Substitutions in a minibinder against DNA phosphorothioation-associated protein 4

The surface covered by the binder was a patch of helices and loops on DNA phosphorothioation-associated protein 4 from Halobacteria. Its helices presented many nonpolar side chains, interspersed with charged ones, and the adjoining loops added more polar groups. The sequence used may represent one domain of the protein.

Target sequence: MSFRLSDDAREYFDDIEDKSSTGRFDSMWDKYYFAAMIGIKARDRVPIDKEPSAEPFVDTVIEDYADQKFELYAALIMAEINRQHIPKEEEDEIRELMLNILDSTDPTRLSDHGKELLNCYAEQGHKILQNSGPTPKEFDEFLRQYHKVLNEI

The binder was a 65-residue miniprotein that laid two helices across this patch.

Starting sequence: MKLEEAEKKLEEAEEKLFEEGFKLFKEFEKNPSDESYNKLWKELMKLLKEYFKYKDKALEAKKKQ

The predicted pose of the binder on its target:
């Protein structure tokens, strides 16, 4: 299972990067991470049967994000607990959720299901960004819009 | 509990979750074993429960405002 960013999401970020004179995204992972964090913060994702089918761009979290892996995984778990309304007292249910999201033998990696969920959060996160206003023409304008959206949700 | 206090406790619980969880994560990466595996899951559960405890308290305090 791999990380996937939809063609529509790629086009959104590519338009900003192609037009900008103030900066650019360092990688596809940056674009994906921005989108995923918006979806996670909003507790909102597309359903699993609507997961993007676009070509994968990487199979693992890239090394530049090694120090952020746990924050990402924890945020994903917290979002799913919230979205599914699992009470904090239901330890067996929370443990099962965590074992379904993290690799059951190596919890420093996402499971296949965890990657599917993250792809779904990224797709919804891109839709939220795209619908929050006019597409930014500059990278620094994107960063300001991104932080505004993130703080509003 | 007052909303301001609940929100501060929630922020502290979230910071602790990320800081301590990161350490547990790195410990497992460095020395994968049954012991580090079980410690990671056990401590993550505790950290998550603390976070959601204060998330609930903050929500309750907000509803009373």
């Amino acid at each position: 299972m791999s990380f996937r960013l939809s063609d529509d999401a790629r086009e959104y970020f590519d338009d900003i990067e192609d037009k900008s004179s103030t900066g650019r995204f360092d990688s596809m992972w940056d674009k994906y991470y921005f989108a995923a964090m918006i979806g996670i913060k909003a507790r909102d994702r597309v359903p699993i049967d609507k997961e993007p089918s676009a070509e994968p761009f990487v199979d693992t979290v890239i090394e530049d994000y090694a120090d952020q892996k746990f924050e990402l995984y924890a945020a994903l778990i917290m979002a799913e607990i919230n979205r599914q309304h699992i009470p904090k007292e239901e330890e067996d249910e929370i443990r099962e959720l965590m074992l379904n999201i993290l690799d059951s033998t190596d919890p420093t990696r996402l499971s296949d299901h965890g990657k599917e969920l993250l792809n779904c959060y990224a797709e919804q996160g891109h839709k939220i960004l795209q619908n929050s206003g006019p597409t930014p023409k500059e990278f620094d304008e994107f960063l300001r819009q991104y932080h505004k959206v993130l703080n509003e949700i | 509990m007052k909303l301001e206090e609940a929100e501060k406790k929630l922020e502290e619980a979230e910071e602790k979750l990320f800081e301590e969880g990161f350490k547990l994560f790195k410990e497992f990466e460095k020395n994968p074993s049954d012991e580090s595996y079980n410690k990671l899951w056990k401590e993550l559960m505790k950290l998550l429960k603390e976070y959601f405890k204060y998330k609930d308290k903050a929500l309750e305090a907000k509803k009373k405002q």

All structures and outcomes described here were computational predictions, and none was tested by experiment. Each step modified the working design, meaning the best sequence found up to that point, and was compared with it. Every substitution was made in the binder.

Step 1. Y51D replaced a tyrosine on the binder's second helix that rested against target M78. The variant scored far below the starting design and was set aside. No reliable arrangement of the complex emerged. Aspartate is short and charged, and was probably a poor replacement for a broad ring beside methionine.

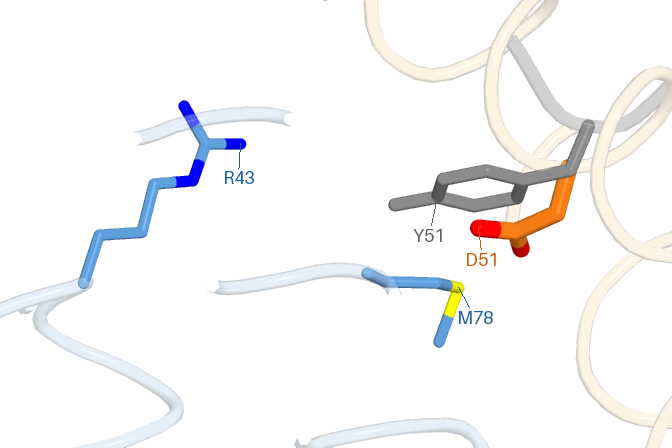
Y51D near target R43 and M78, with the old side chain in gray, the new one in orange and target residues in blue. The close-ups each come from a single predicted structure, whose polar contacts are dashed; the discussion ignores those that don't recur across predictions.

Step 2. F18M/F52H exchanged one phenylalanine on each helix. F18 had touched target E71, A74 and M78, while F52 had touched M78, I81 and K88. The pair was predicted to weaken binding greatly, and the binder's placement became uncertain. Removing two rings around M78 may have loosened the packing, although their separate effects were unknown.

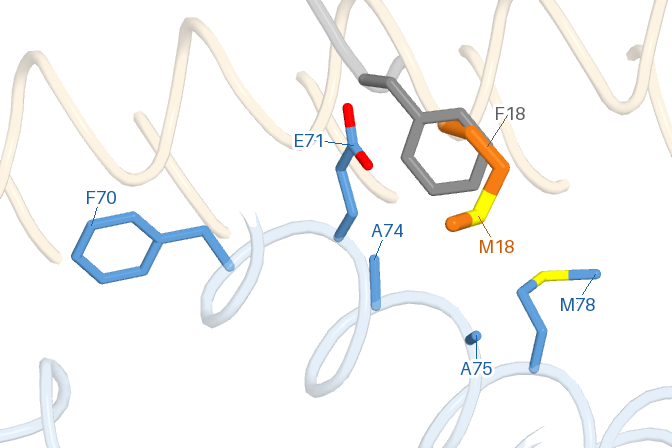
F18M beside target F70, E71, A74, A75 and M78.

Step 3. In Y51I/K53Y, the tyrosine against target M78 became isoleucine and the lysine against target K88 became tyrosine. This was expected to reduce affinity sharply. No dependable complex was available to inspect. Nonpolar character alone may have been insufficient at position 51, but the new ring at 53 could also have been responsible.

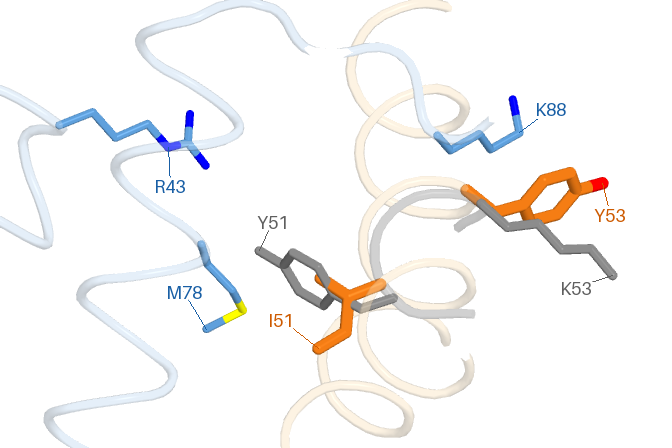
Y51I/K53Y with target R43, M78 and K88.

Step 4. E29L/Y37L altered two residues with polar contacts. E29 had formed a salt bridge with target K69 and touched T108; Y37 had lain along target S104, T105 and P107, hydrogen bonding to the S104 backbone. The variant scored far below the working design and could not be placed with confidence. Leucine's side chain can make neither polar interaction, a plausible cost at either site.

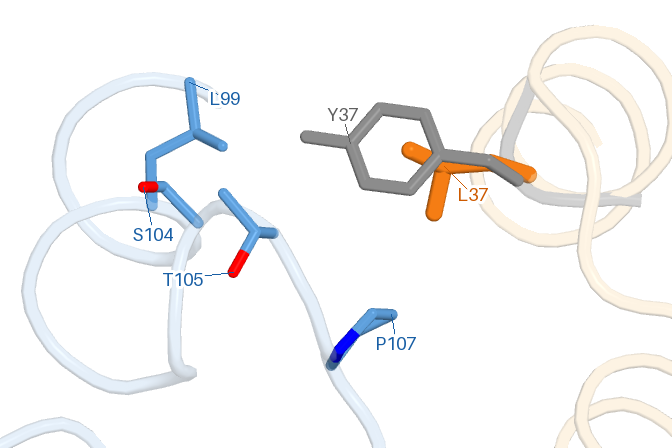
Y37L, overlaid on the earlier design's pose, with target L99, S104, T105 and P107.

Step 5. L48W enlarged a second-helix leucine that lay against target M98. The substitution was predicted to be very harmful, leaving no well-defined binding arrangement. Since both residues are hydrophobic, the likely difficulty was fitting a large, rigid indole into a space suited to leucine.

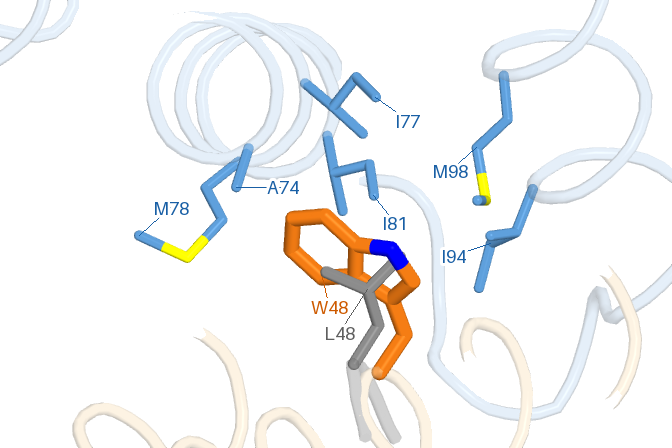
L48W among target A74, I77, M78, I81, I94 and M98.

Step 6. F52Q put glutamine in place of the ring that met target M78, I81 and K88. It was expected to hurt considerably. The new contacts could not be established, but a polar amide probably covered methionine, isoleucine and the hydrocarbon stem of lysine less well than a nonpolar group did.

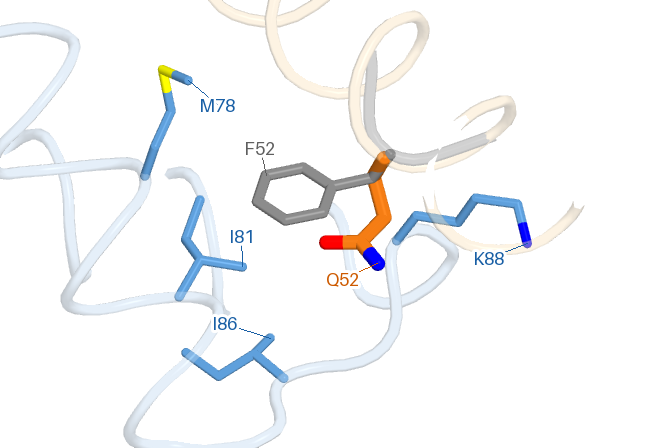
F52Q, superimposed on the earlier design's pose, with target M78, I81, I86 and K88.

Step 7. F18P/M45F changed the first-helix contact with target E71, A74 and M78, and the second-helix contact with I94 and R95. Together the substitutions were predicted to weaken binding severely, and no trustworthy complex resulted. Proline lacks the backbone NH that a helix uses for hydrogen bonding, while phenylalanine is less adaptable than methionine. Either might have disturbed the fit.

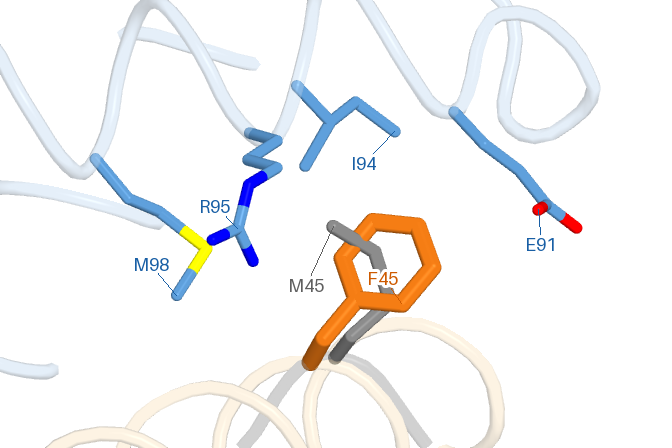
M45F next to target E91, I94, R95 and M98.

Step 8. F52V/D56W replaced the ring against target M78, I81 and K88, along with the aspartate that formed a salt bridge to K88. The result scored far below the working design, with its position on the target unresolved. Valine may have been too short to reach the patch, and tryptophan could not preserve the charge pair.

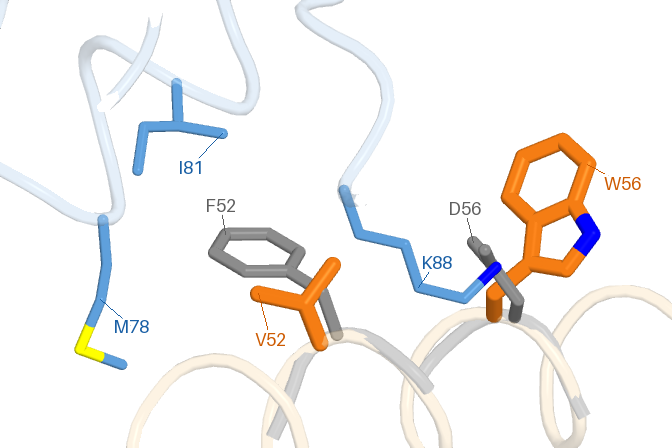
F52V/D56W, laid over the earlier design's pose, with target M78, I81 and K88.

Step 9. L44Q/K53V affected a leucine touching target F70 and M98 and a lysine touching target K88. The combination was expected to reduce affinity greatly and gave no credible binding geometry. Burying an amide between two nonpolar residues was one likely cost; valine's weak preference for helices was another.

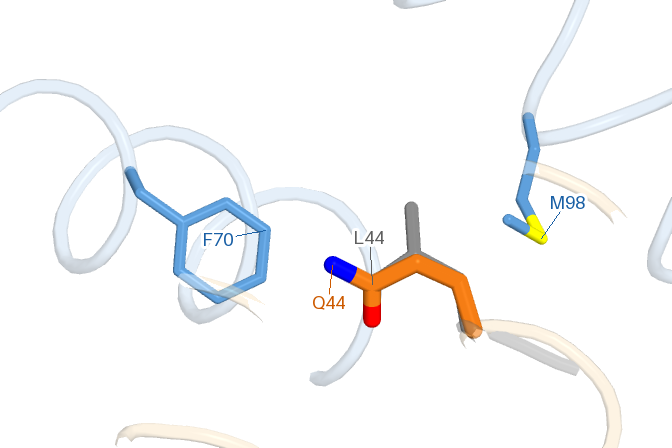
L44Q, overlaid on the earlier design's pose, with target F70 and M98.

Step 10. F25A/E29P changed two residues a turn apart on the first helix. F25 had contacted target F70, Y73, P107 and T108, and E29 had paired with K69 and touched T108. These substitutions were predicted to be very harmful, so the starting sequence remained the working design. The complex was too uncertain to interpret, but alanine presumably gave up the ring's packing, and proline may have distorted the helix.

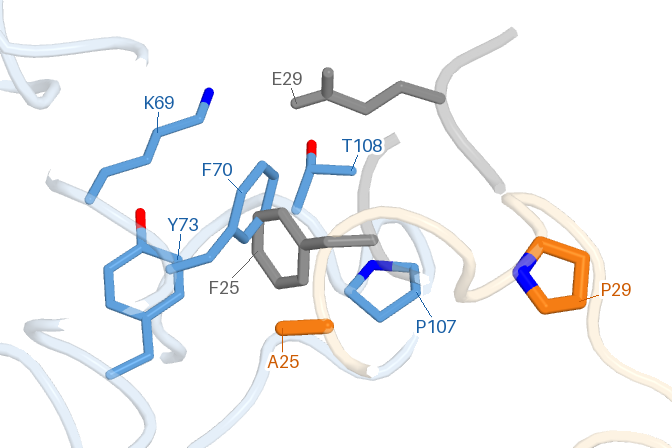
F25A/E29P with target K69, F70, Y73, P107 and T108.

Step 11. W41I put a smaller, branched residue in place of the second-helix tryptophan that touched target M98, L99, L102 and P107. It was predicted to strengthen binding greatly, and the variant became the working design. I41 lay against target R95, M98 and L99. Nearby, binder Y37 gained contacts with L99 and D106 and moved its hydrogen bond from the backbone of S104 to that of D103, while binder E29 lost its salt bridge to K69. Removing the bulky indole may have let the helix settle against the target loop while keeping a nonpolar contact.

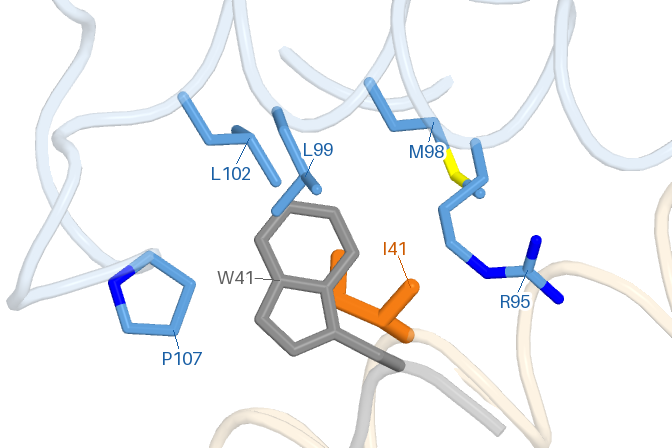
W41I among target R95, M98, L99, L102 and P107.

Step 12. G21S/F52L changed a first-helix glycine that only grazed target F70 and the phenylalanine that now touched I81 and K88. The variant scored above the working design, and both substitutions were carried forward with W41I. S21 lightly brushed target A74, and L52 kept both of the ring's partners. Binder L48 reached target I77, and binder Y51 and K55 formed hydrogen bonds to N82, with K55 no longer close to the like charge of target R43. Binder F25 lost contact with T108, as did Y37 with D106. Leucine may have allowed a closer fit, or replacing glycine may have steadied the helix; neither was tested alone.

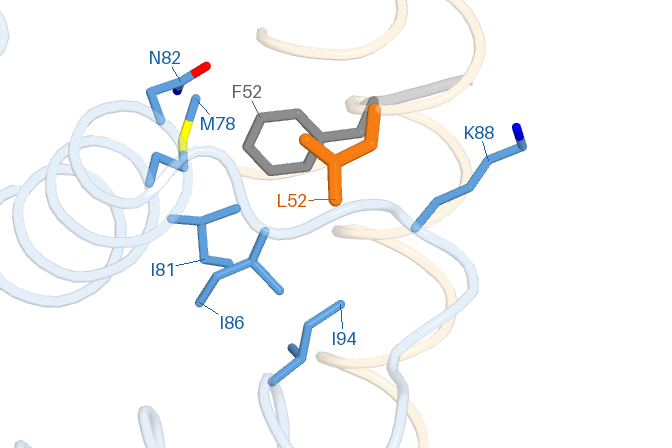
F52L with target M78, I81, N82, I86, K88 and I94.

Step 13. L52D introduced a negative charge where leucine met target I81 and K88. It was expected to hurt badly, and the binder no longer had a reliable placement. Any attraction to the lysine apparently failed to repay the cost of setting a carboxylate against isoleucine, consistent with the glutamine result in step 6.

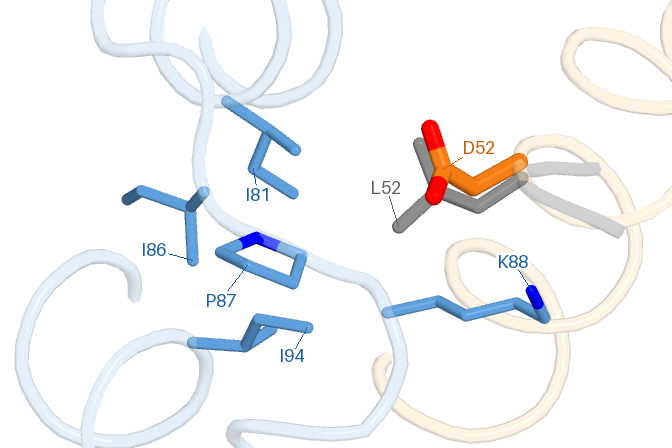
L52D near target I81, I86, P87, K88 and I94.

Step 14. F25M/K53E replaced the ring against target F70, Y73 and P107 and a lysine that scarcely reached target K88. The pair was expected to reduce affinity and was not kept. M25 touched F70, P107 and T108 but not Y73, and E53 lay against K88 without a salt bridge. Elsewhere, binder E14 gained a salt bridge to target R43, binder Y37 regained D106, and binder L17 lost M78. The missing aromatic contact with Y73 was a possible cause, though K53E could have contributed.

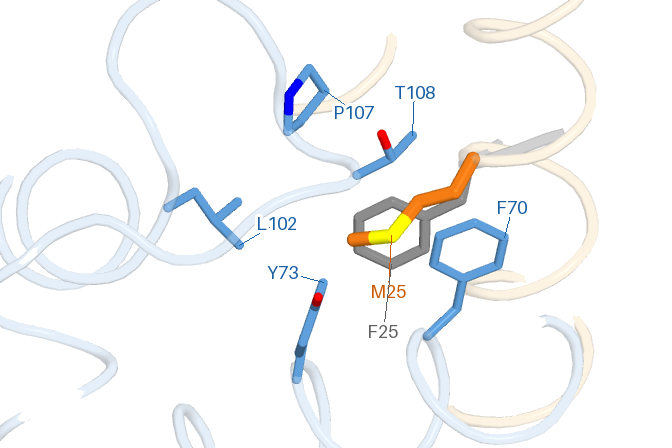
F25M beside target F70, Y73, L102, P107 and T108.

Step 15. L44V/L48N altered two leucines in the middle of the second helix. Both had touched target M98, and L48 had also met I77 and I81. The variant scored far below the working design and yielded no convincing complex. Shortening one side chain and making the other polar probably undermined the hydrophobic center of the interface.

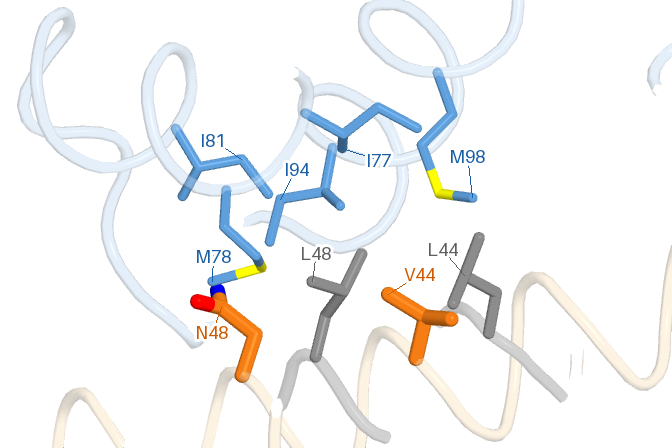
L44V/L48N with target I77, M78, I81, I94 and M98.

Step 16. F22I/Y37E exchanged two aromatic residues. F22 had rested on target D67 and F70, while Y37 had touched L99, D103, S104, T105 and P107 and hydrogen bonded to the D103 backbone. The change was predicted to weaken binding greatly. I22 touched only E71, and E37 only P107. Other contacts shifted, with binder I41 losing target M98 and binder F28 exchanging D106 for T108. Reduced coverage of the loop and an added negative charge near its aspartates offered a likely explanation, although the lost contact with F70 may also have mattered.

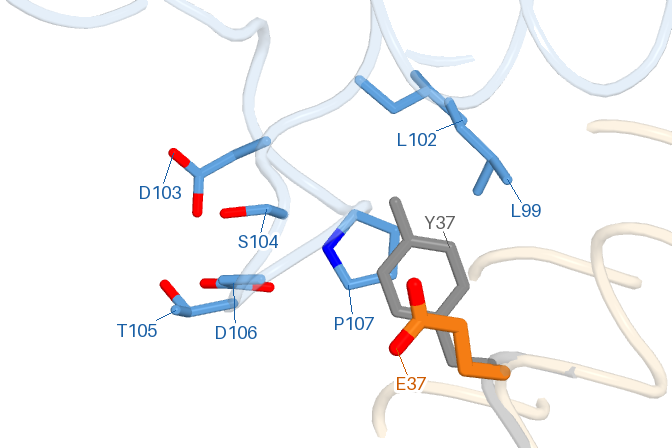
Y37E alongside target L99 and the loop from L102 to P107.

Step 17. L52I swapped the leucine against target I81 and K88 for its isomer. The substitution was predicted to be harmless but brought no clear gain, so leucine stayed. I52 kept both contacts and added target P87 and I94, and binder F25, L48 and K49 also gained packing partners. However, binder K55 lost its hydrogen bond to N82, and D56 its salt bridge to K88. The gains and losses may have offset each other.

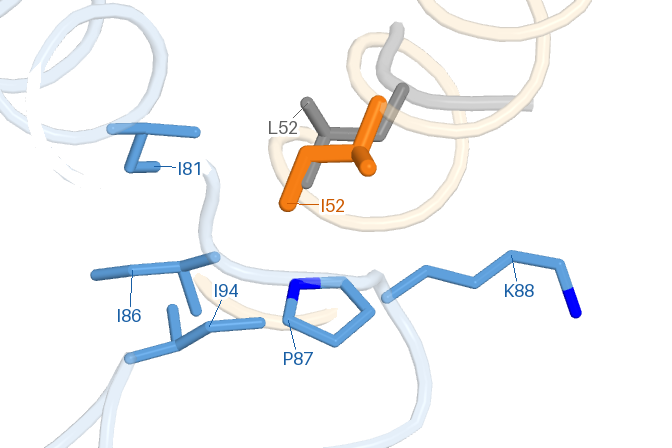
L52I with target I81, I86, P87, K88 and I94.

Step 18. I41L/D56Y changed the isoleucine on target M98 and L99 and the aspartate paired with target K88. The variant scored about level with the working design, which was retained. L41 had the same partners as I41, and Y56 traded the salt bridge for a hydrogen bond to the backbone of target I86. Position 41 appeared to accept either aliphatic isomer, and the new hydrogen bond may have compensated for the charge pair.

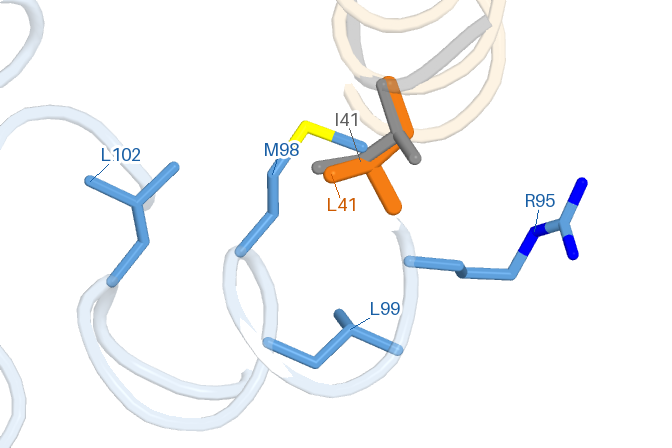
I41L beside target R95, M98, L99 and L102.

The best design overall was that of step 12, carrying G21S/W41I/F52L. It scored far above the starting design, and its interface was predicted with confidence.

Final sequence: MKLEEAEKKLEEAEEKLFEESFKLFKEFEKNPSDESYNKLIKELMKLLKEYLKYKDKALEAKKKQ

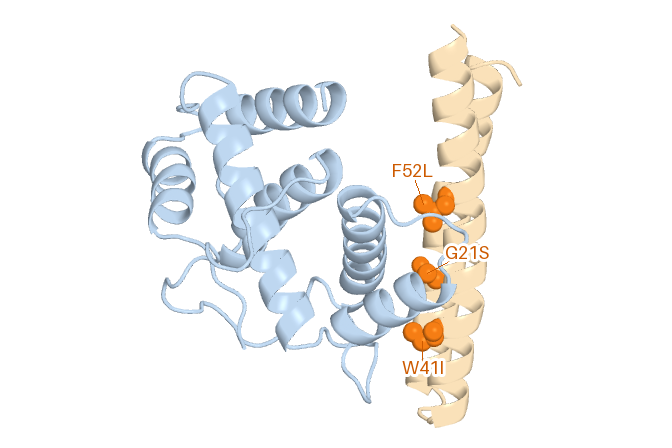
The final complex, with the target in pale blue, the binder in pale orange and the side chains of G21S/W41I/F52L as orange spheres.

The predictions favored a binder with medium-sized nonpolar side chains along its second helix. I41, L44, M45, L48 and L52 together covered target I77, I81, I94, M98 and L99. The clearest gain came at position 41, where isoleucine was much preferred to tryptophan and leucine also appeared acceptable. Position 52 accommodated leucine or isoleucine but fared poorly with glutamine or aspartate, and position 48 did not tolerate tryptophan.

Around this center, the favored design kept aromatic residues: F18 and Y51 on target M78, F22 on F70, F25 on F70, Y73 and P107, and Y37 along the loop from D103 to P107. The two tyrosines also supplied hydrogen bonds. Apart from Y51, the evidence for these rings came from paired substitutions and was less certain, as was the value of serine at 21. At the edge, binder K26, K49 and D56 formed salt bridges with target D67, E91 and K88, respectively, though the last appeared replaceable. The predictions argued against polar or oversized residues in the center, against removing the surrounding rings and, more tentatively, against proline within a helix.